Student: The target is a PaaI family thioesterase from Haloarculaceae: MTDEPPPERNISDDQYGSNTGFNPSGDNPLEQLREHAAEHPLIDEMGITFESFEDGTLRASIPHNDQWSNPGMEGALHGGMVVAYLDTVMGFTIMASVADQPLTSGPTINLNTNFLSPANDALFATGEIVRTGASSAVVDGTLENADTGEAVATAQGVWRVYTDD
The starting design is an 88-residue minibinder: SIVWEPDYVTFNFGGRTYRIPVDNLDEIDDVFNNVDEDVSLREFLEQLMPYVEVDNVDIDDMSKMEMGFLIQMLQFIVAVALARRANQ

Predicted structure:
């Protein structure tokens, strides 16, 4: 091994290739994320279900929520809620990606969103890690209509990351 | 869950009830937009807490993870509340 493996590299085959390699209790990033999400009032309020987390990619499903929809726009979500869904899923992508490292995910530094079509149906959300550093992480995100697969929005953003002392 | 009222947004986290006065939403948003790159989690949270009502909070008793979640919760709730206000 001539590489200077990152901390996650030293445990990589333990973390994602076997349940015993990550934690004897069977903890893995998706299970840890779901456990935290179950106690997180924002995730519950927004109705987000995390479906998979592999290779730095978090996938989630979101039912259509009339509570945050604009009735006069065929039930489309308010633009701010589209941003909130992306921000949340992308933020939890960082949280899941650093769960086994001496890092703590922090708040959003910036988030740029492109609105492509109305969010008037259930959604599939994706967060993809671009890079995780010692002080920040970059994530790409997408929302698509769960019925048609049409792109609803895309985003790119940067999150603070804090090293454990 | 989150309780959305005309004057407050209320949520429970870490065994505490937090209330965000709607009049303080812009100030909280300004903190997130203007915080220095090098602030610690504790310092970040200390800048936010004057605008949030909570009984008997002691930041010294929070872990880094709890502080990070609370900051994230505040950021998300404020963003949603501002978005709802703009569309009314």
């Amino acid at each position: 091994m001539t590489d200077e493996p990152p901390p996650e590299r030293n445990i990589s085959d333990d973390q994602y290739g076997s349940n015993t390699g990550f934690n004897p209790s069977g903890d893995n990033p998706l299970e840890q994320l779901r456990e935290h999400a179950a106690e997180h009032p924002l995730i519950d309020e927004m109705g987000i279900t995390f479906e998979s987390f592999e290779d730095g990619t978090l996938r989630a499903s979101i039912p259509h929520n009339d509570q945050w929809s604009n009735p006069g726009m065929e039930g489309a979500l308010h633009g701010g809620m589209v941003v909130a869904y992306l921000d949340t899923v992308m933020g939890f992508t960082i949280m899941a990606s650093v769960a086994d490292q001496p890092l703590t995910s922090g708040p959003t530094i910036n988030l740029n969103t492109n609105f492509l079509s109305p969010a008037n149906d259930a959604l599939f959300a994706t967060g993809e890690i671009v890079r995780t550093g010692a002080s920040s992480a970059v994530v790409d995100g997408t929302l698509e209509n769960a019925d048609t697969g049409e792109a609803v929005a895309t985003a790119q953003g940067v999150w603070r990351v804090y090293t454990d002392d | 869950s989150i309780v959305w009222e005309p004057d407050y947004v209320t949520f429970n986290f870490g065994g505490r009830t937090y209330r965000i006065p709607v009049d303080n939403l812009d100030e909280i948003d300004d903190v997130f937009n203007n915080v220095d790159e090098d602030v610690s989690l504790r310092e970040f949270l200390e800048q936010l807490m004057p605008y949030v009502e909570v009984d008997n909070v002691d930041i010294d008793d929070m872990s880094k993870m709890e502080m990070g979640f609370l900051i994230q919760m505040l950021q998300f709730i404020v963003a949603v509340a501002l978005a709802r206000r703009a569309n009314q």
What is the site like?

Tutor: The target offers helical residues such as L42, A84, F92 and M95, strands carrying T104, P107, R160 and Y162, and loop residues such as H40 and W68. Every structure and effect here comes from prediction, with no binding measured. The starting design has no reliable placement on the target.

Student: What verdict would you give E37->Q with V80->L?

Tutor: Neutral; predicted binding is flat. Q37, in a binder loop, only grazes target R160, and L80, in helix 3, finds no lasting partner. Neither is kept.

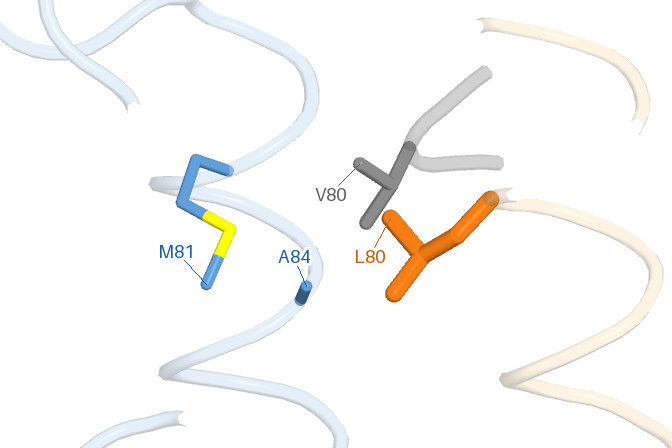
V80->L near target M81 and A84, with the old side chain gray, the new one orange and target residues blue. Dashes in these pictures mark polar contacts in a single prediction; some don't hold up in repeat predictions, and the text doesn't count them.

Student: Characterise the effect of M65->H with R84->L.

Tutor: Neutral: modelled binding is about the same. In helix 3, H65 rests against target M95 and L84 brushes target W68, apparently too little to matter.

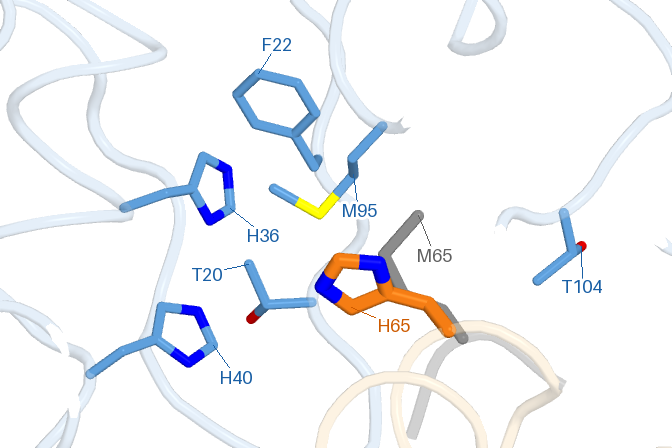
M65->H near target H36, H40 and M95.

Student: How would you describe the impact of Q72->M?

Tutor: Negligible, by prediction. Replacing this helix 3 amide with a nonpolar side chain leaves the placement uncertain.

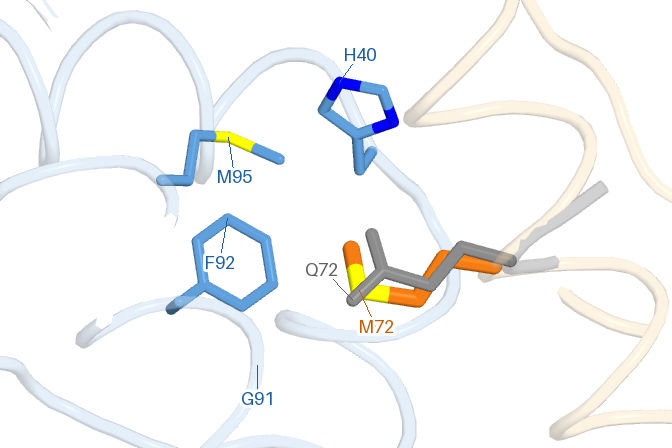
Q72->M near target G91, F92 and M95.

Student: What do I2->L and F44->L do?

Tutor: Nothing notable; predicted binding holds steady. Both positions, in a loop and helix 2, stay hydrophobic, and no dependable interface emerges.

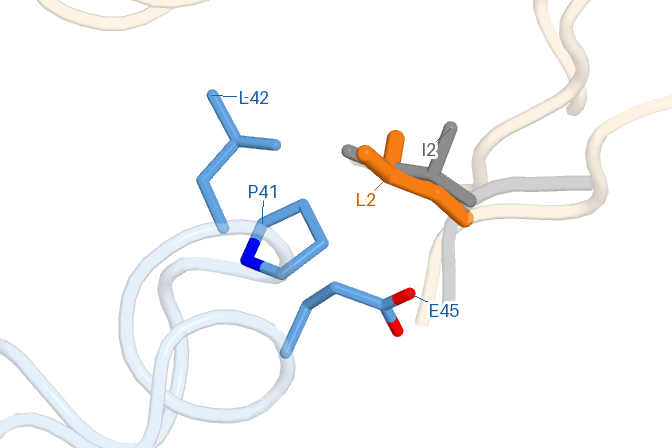
I2->L near target P41, L42 and E45.

Student: Your verdict on F44->M with V80->I?

Tutor: Neutral; computed binding hardly moves. These hydrophobic swaps also leave the binder unsettled.

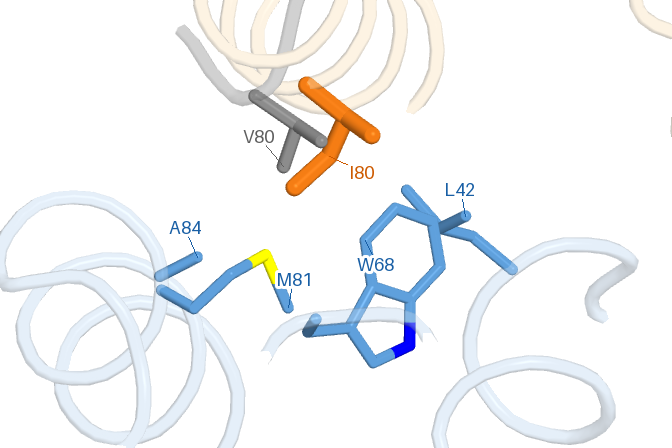
V80->I near target W68, M81 and A84.

Student: Characterise F44->E with F69->Y.

Tutor: Unfavourable: predicted binding suffers. Helix 2 gains a charge and helix 3 a hydroxyl, but there are no trustworthy contacts to explain the drop.

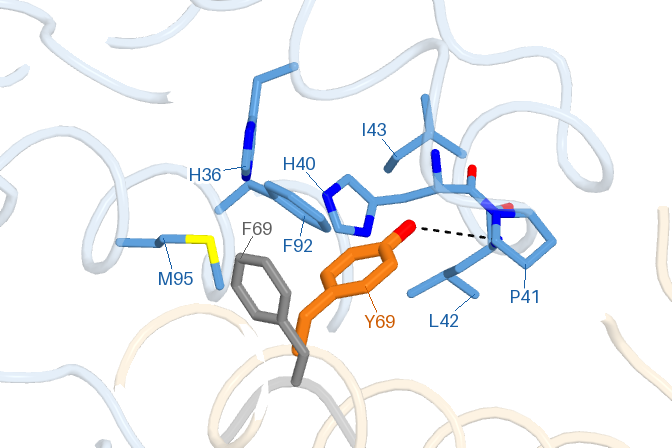
F69->Y near target H40, F92 and M95.

Student: And the impact of L41->R with I71->L?

Tutor: Negative, the prediction says. Helix 2 trades a hydrophobe for a charge and helix 3 changes branching, but the placement is too uncertain to blame either. The starting design remains the current lead.

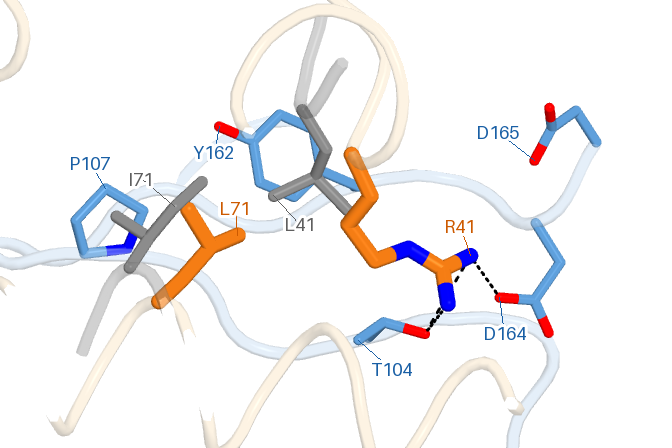
L41->R and I71->L near target T104, P107 and Y162.

Student: What does I71->V do?

Tutor: It strengthens predicted binding. The binder now settles, with V71 against target P107. Valine is one carbon smaller, which may let helix 3 sit closer to the proline ring. This becomes the current lead.

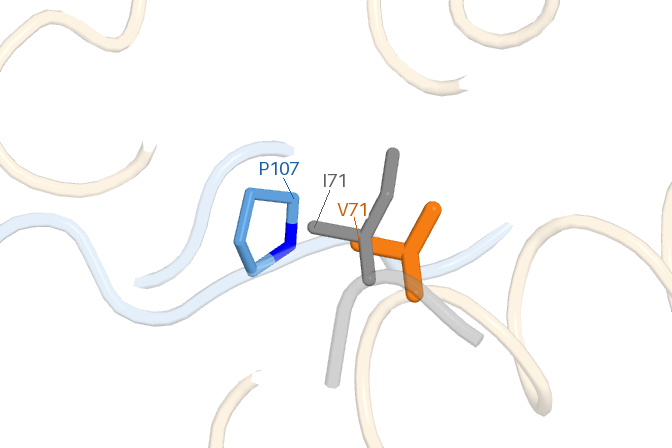
I71->V beside target P107.

Student: What verdict for I2->R with F69->W?

Tutor: Unfavourable; modelled binding goes down. I2 lay against target P41, L42 and E45, whereas R2 holds nothing steadily. F69 met target H40 and M95; the bulkier W69 keeps M95 and reaches L33, H36 and F92. Binder W4 also loses its hydrogen bond to target E45, and binder V35 leaves target I109 and R160. Either mutation could be responsible.

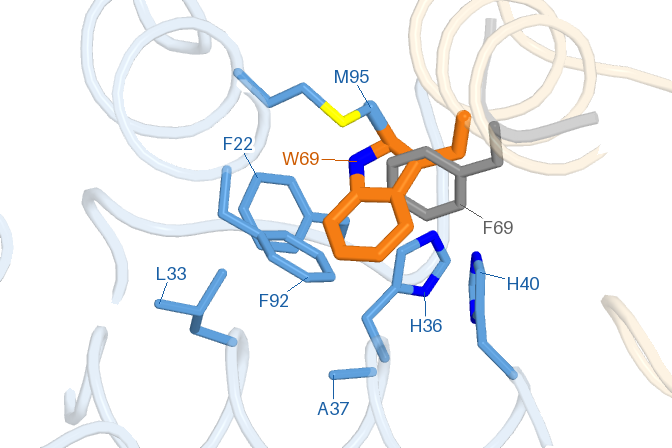
F69->W near target L33, H36, F92 and M95.

Student: Characterise F69->L with Q72->M.

Tutor: Favourable: predicted binding improves. L69 keeps target H40 and M95, adding F92 and a backbone hydrogen bond to H40. Q72 hydrogen-bonded to target S105 and the G106 backbone; M72 instead nestles against L42, G91 and F92, a nonpolar patch that plausibly suits methionine. Q72->M was neutral in the starting design, so it may need V71 or L69, or L69 may supply the gain. Both join the current lead.

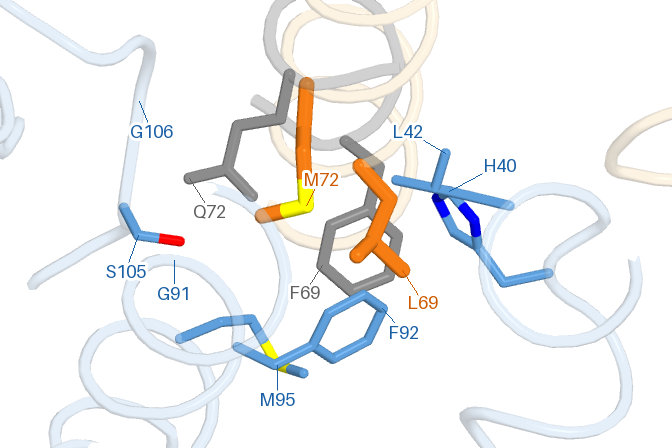
F69->L and Q72->M near target H40, L42, F92 and M95.

Student: How would you describe F13->Y with F44->Y?

Tutor: Negative, by prediction. In strand 2, F13 leaned on target H40, while Y13 merely skims E39 and P41. Y44 keeps target P107, but binder V35 loses P107 and R160. The added hydroxyls may disturb close packing, so both are dropped.

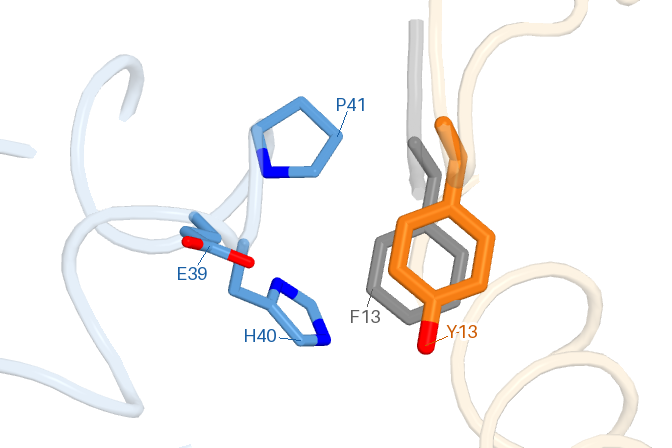
F13->Y near target E39, H40 and P41.

Student: What do F32->V and E66->D do?

Tutor: They weaken predicted binding sharply, and the placement becomes unreliable. F32, in helix 1, covered target P107, while E66 had no lasting target contact. Losing the ring is a plausible cause, though aspartate could also destabilise helix 3.

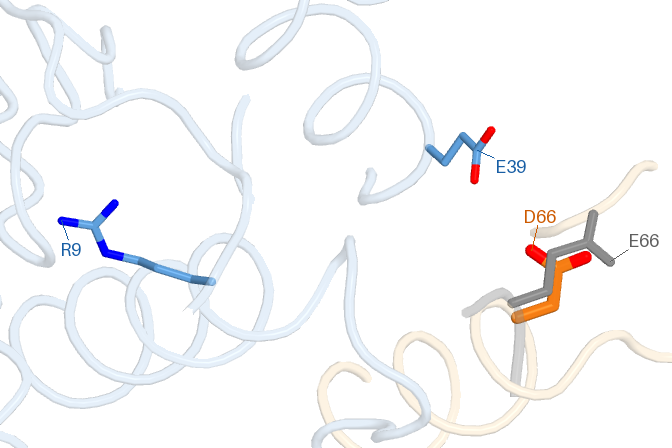
E66->D near target R9 and E39.

Student: Your verdict on D38->E with L41->V?

Tutor: Very unfavourable; computed binding falls steeply. Loop position 38 still grazes target R160, and V41 still meets T104 and Y162. Yet the binder shifts, breaking the bond from its W4 to target E45 and pulling its M72 off target L42. Perhaps the shorter valine seats helix 2 differently, but the step doesn't isolate it.

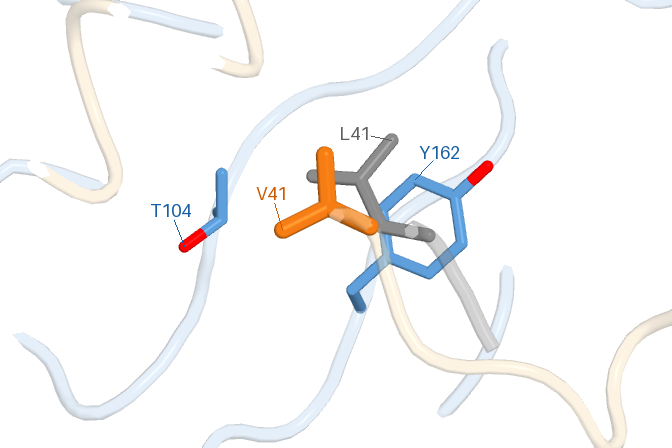
L41->V beside target T104 and Y162.

Student: Characterise E37->Y with M65->K.

Tutor: Favourable: modelled binding improves. Y37 keeps the backbone hydrogen bond to target R160 and spreads its ring over I109, S135, S136 and R160. M65 touched target F22 and M95; K65 instead hydrogen-bonds to the backbone of V98, Q101 and L103, whose carbonyls suit lysine's amino group. Either could help, and both enter the current lead.

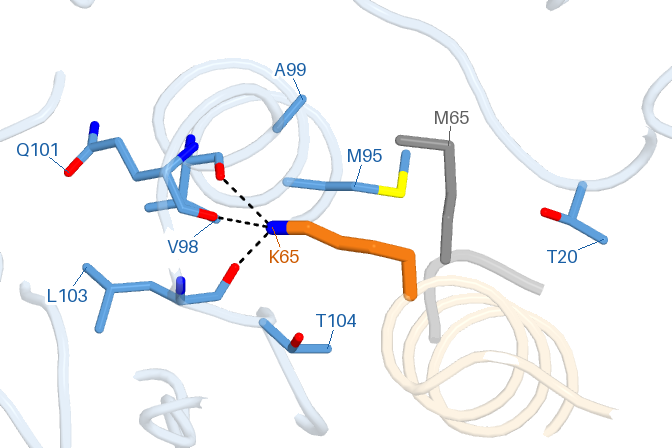
M65->K near target V98, Q101 and L103.

Student: And the impact of K64->L with Q75->R, both in helix 3?

Tutor: Positive, by prediction. K64 touched target T104 and D164 and hydrogen-bonded to the T163 backbone. L64 gives up that bond but fits more broadly, against P102 to T104 and Y162 to D164. R75 trades glutamine's hydrogen bonds to target T108 for a salt bridge with D87, and binder R42 forms another with target D165. Packing and charge pairing may both contribute. The pair is carried forward.

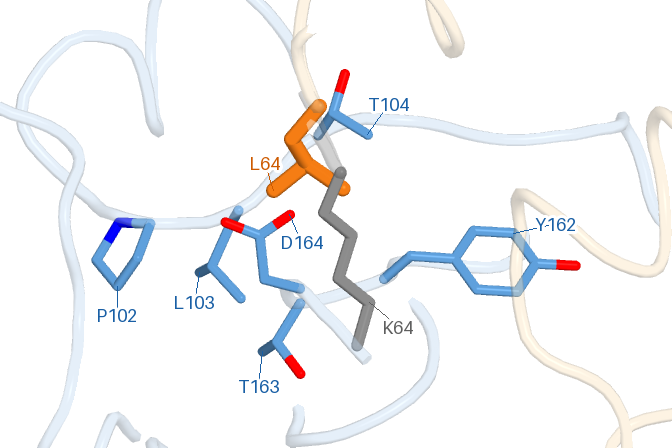
K64->L near target L103, T104 and Y162.

Student: What do F44->H and L64->V do?

Tutor: They greatly weaken predicted binding. H44 still meets target P107, though with a more polar ring. V64 retains only target T104 and D164, suggesting it is too short for this spot. Binder F32 also leaves P107, and R42 loses its salt bridge. Neither mutation is kept.

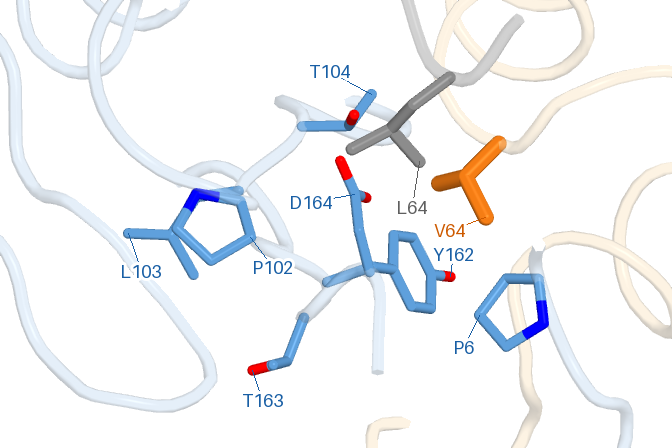
L64->V near target L103, T104 and Y162.

Student: What verdict for V39->E with A79->L?

Tutor: Favourable; predicted binding goes up. Loop position 39 only brushes target R160 and Y162 either way. A79, in helix 3, had no steady contact, whereas L79 reaches target A84 and D87, although the salt bridge from binder R75 disappears. The added packing is the likelier cause, but it isn't isolated. Both are kept.

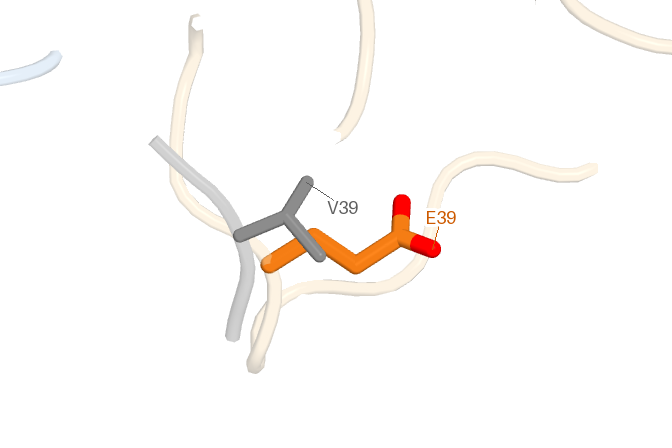
V39->E, with no target residue close enough to draw.

Student: Which design is best overall?

Tutor: That one, predicted to bind far better than the start, with a confident interface: SIVWEPDYVTFNFGGRTYRIPVDNLDEIDDVFNNVDYDESLREFLEQLMPYVEVDNVDIDDMSLKEMGLLVMMLRFIVLVALARRANQ

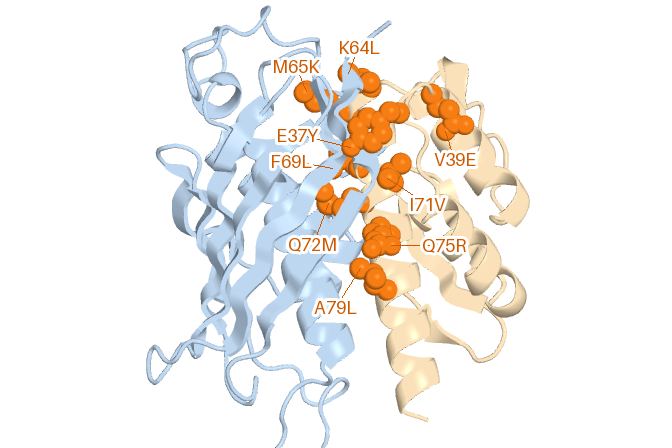
The final complex, target pale blue and binder pale orange, with changed side chains as orange spheres.

Student: So what does this target want from a binder?

Tutor: The predictions favour a largely hydrophobic helix 3. Binder L69, M72, M73 and F76 cover the target patch around L42, F92 and M95, while L79 and V80 extend towards A84 and W68. Target P107 is enclosed by a small V71 together with F32, V35 and F44. Leucines at binder positions 41 and 64 meet target Y162, and an aromatic at 37 lies over I109 and R160. Polar anchors come from binder K65 to the target backbone, W4 to target E45, and N87 to target H78.

The predictions argue against shrinking binder positions 32, 41 or 64 to valine, enlarging the ring at 69, making 13 or 44 more polar, and putting arginine at 2 or 41. Each of those came paired with another mutation, so they are cautions rather than isolated effects.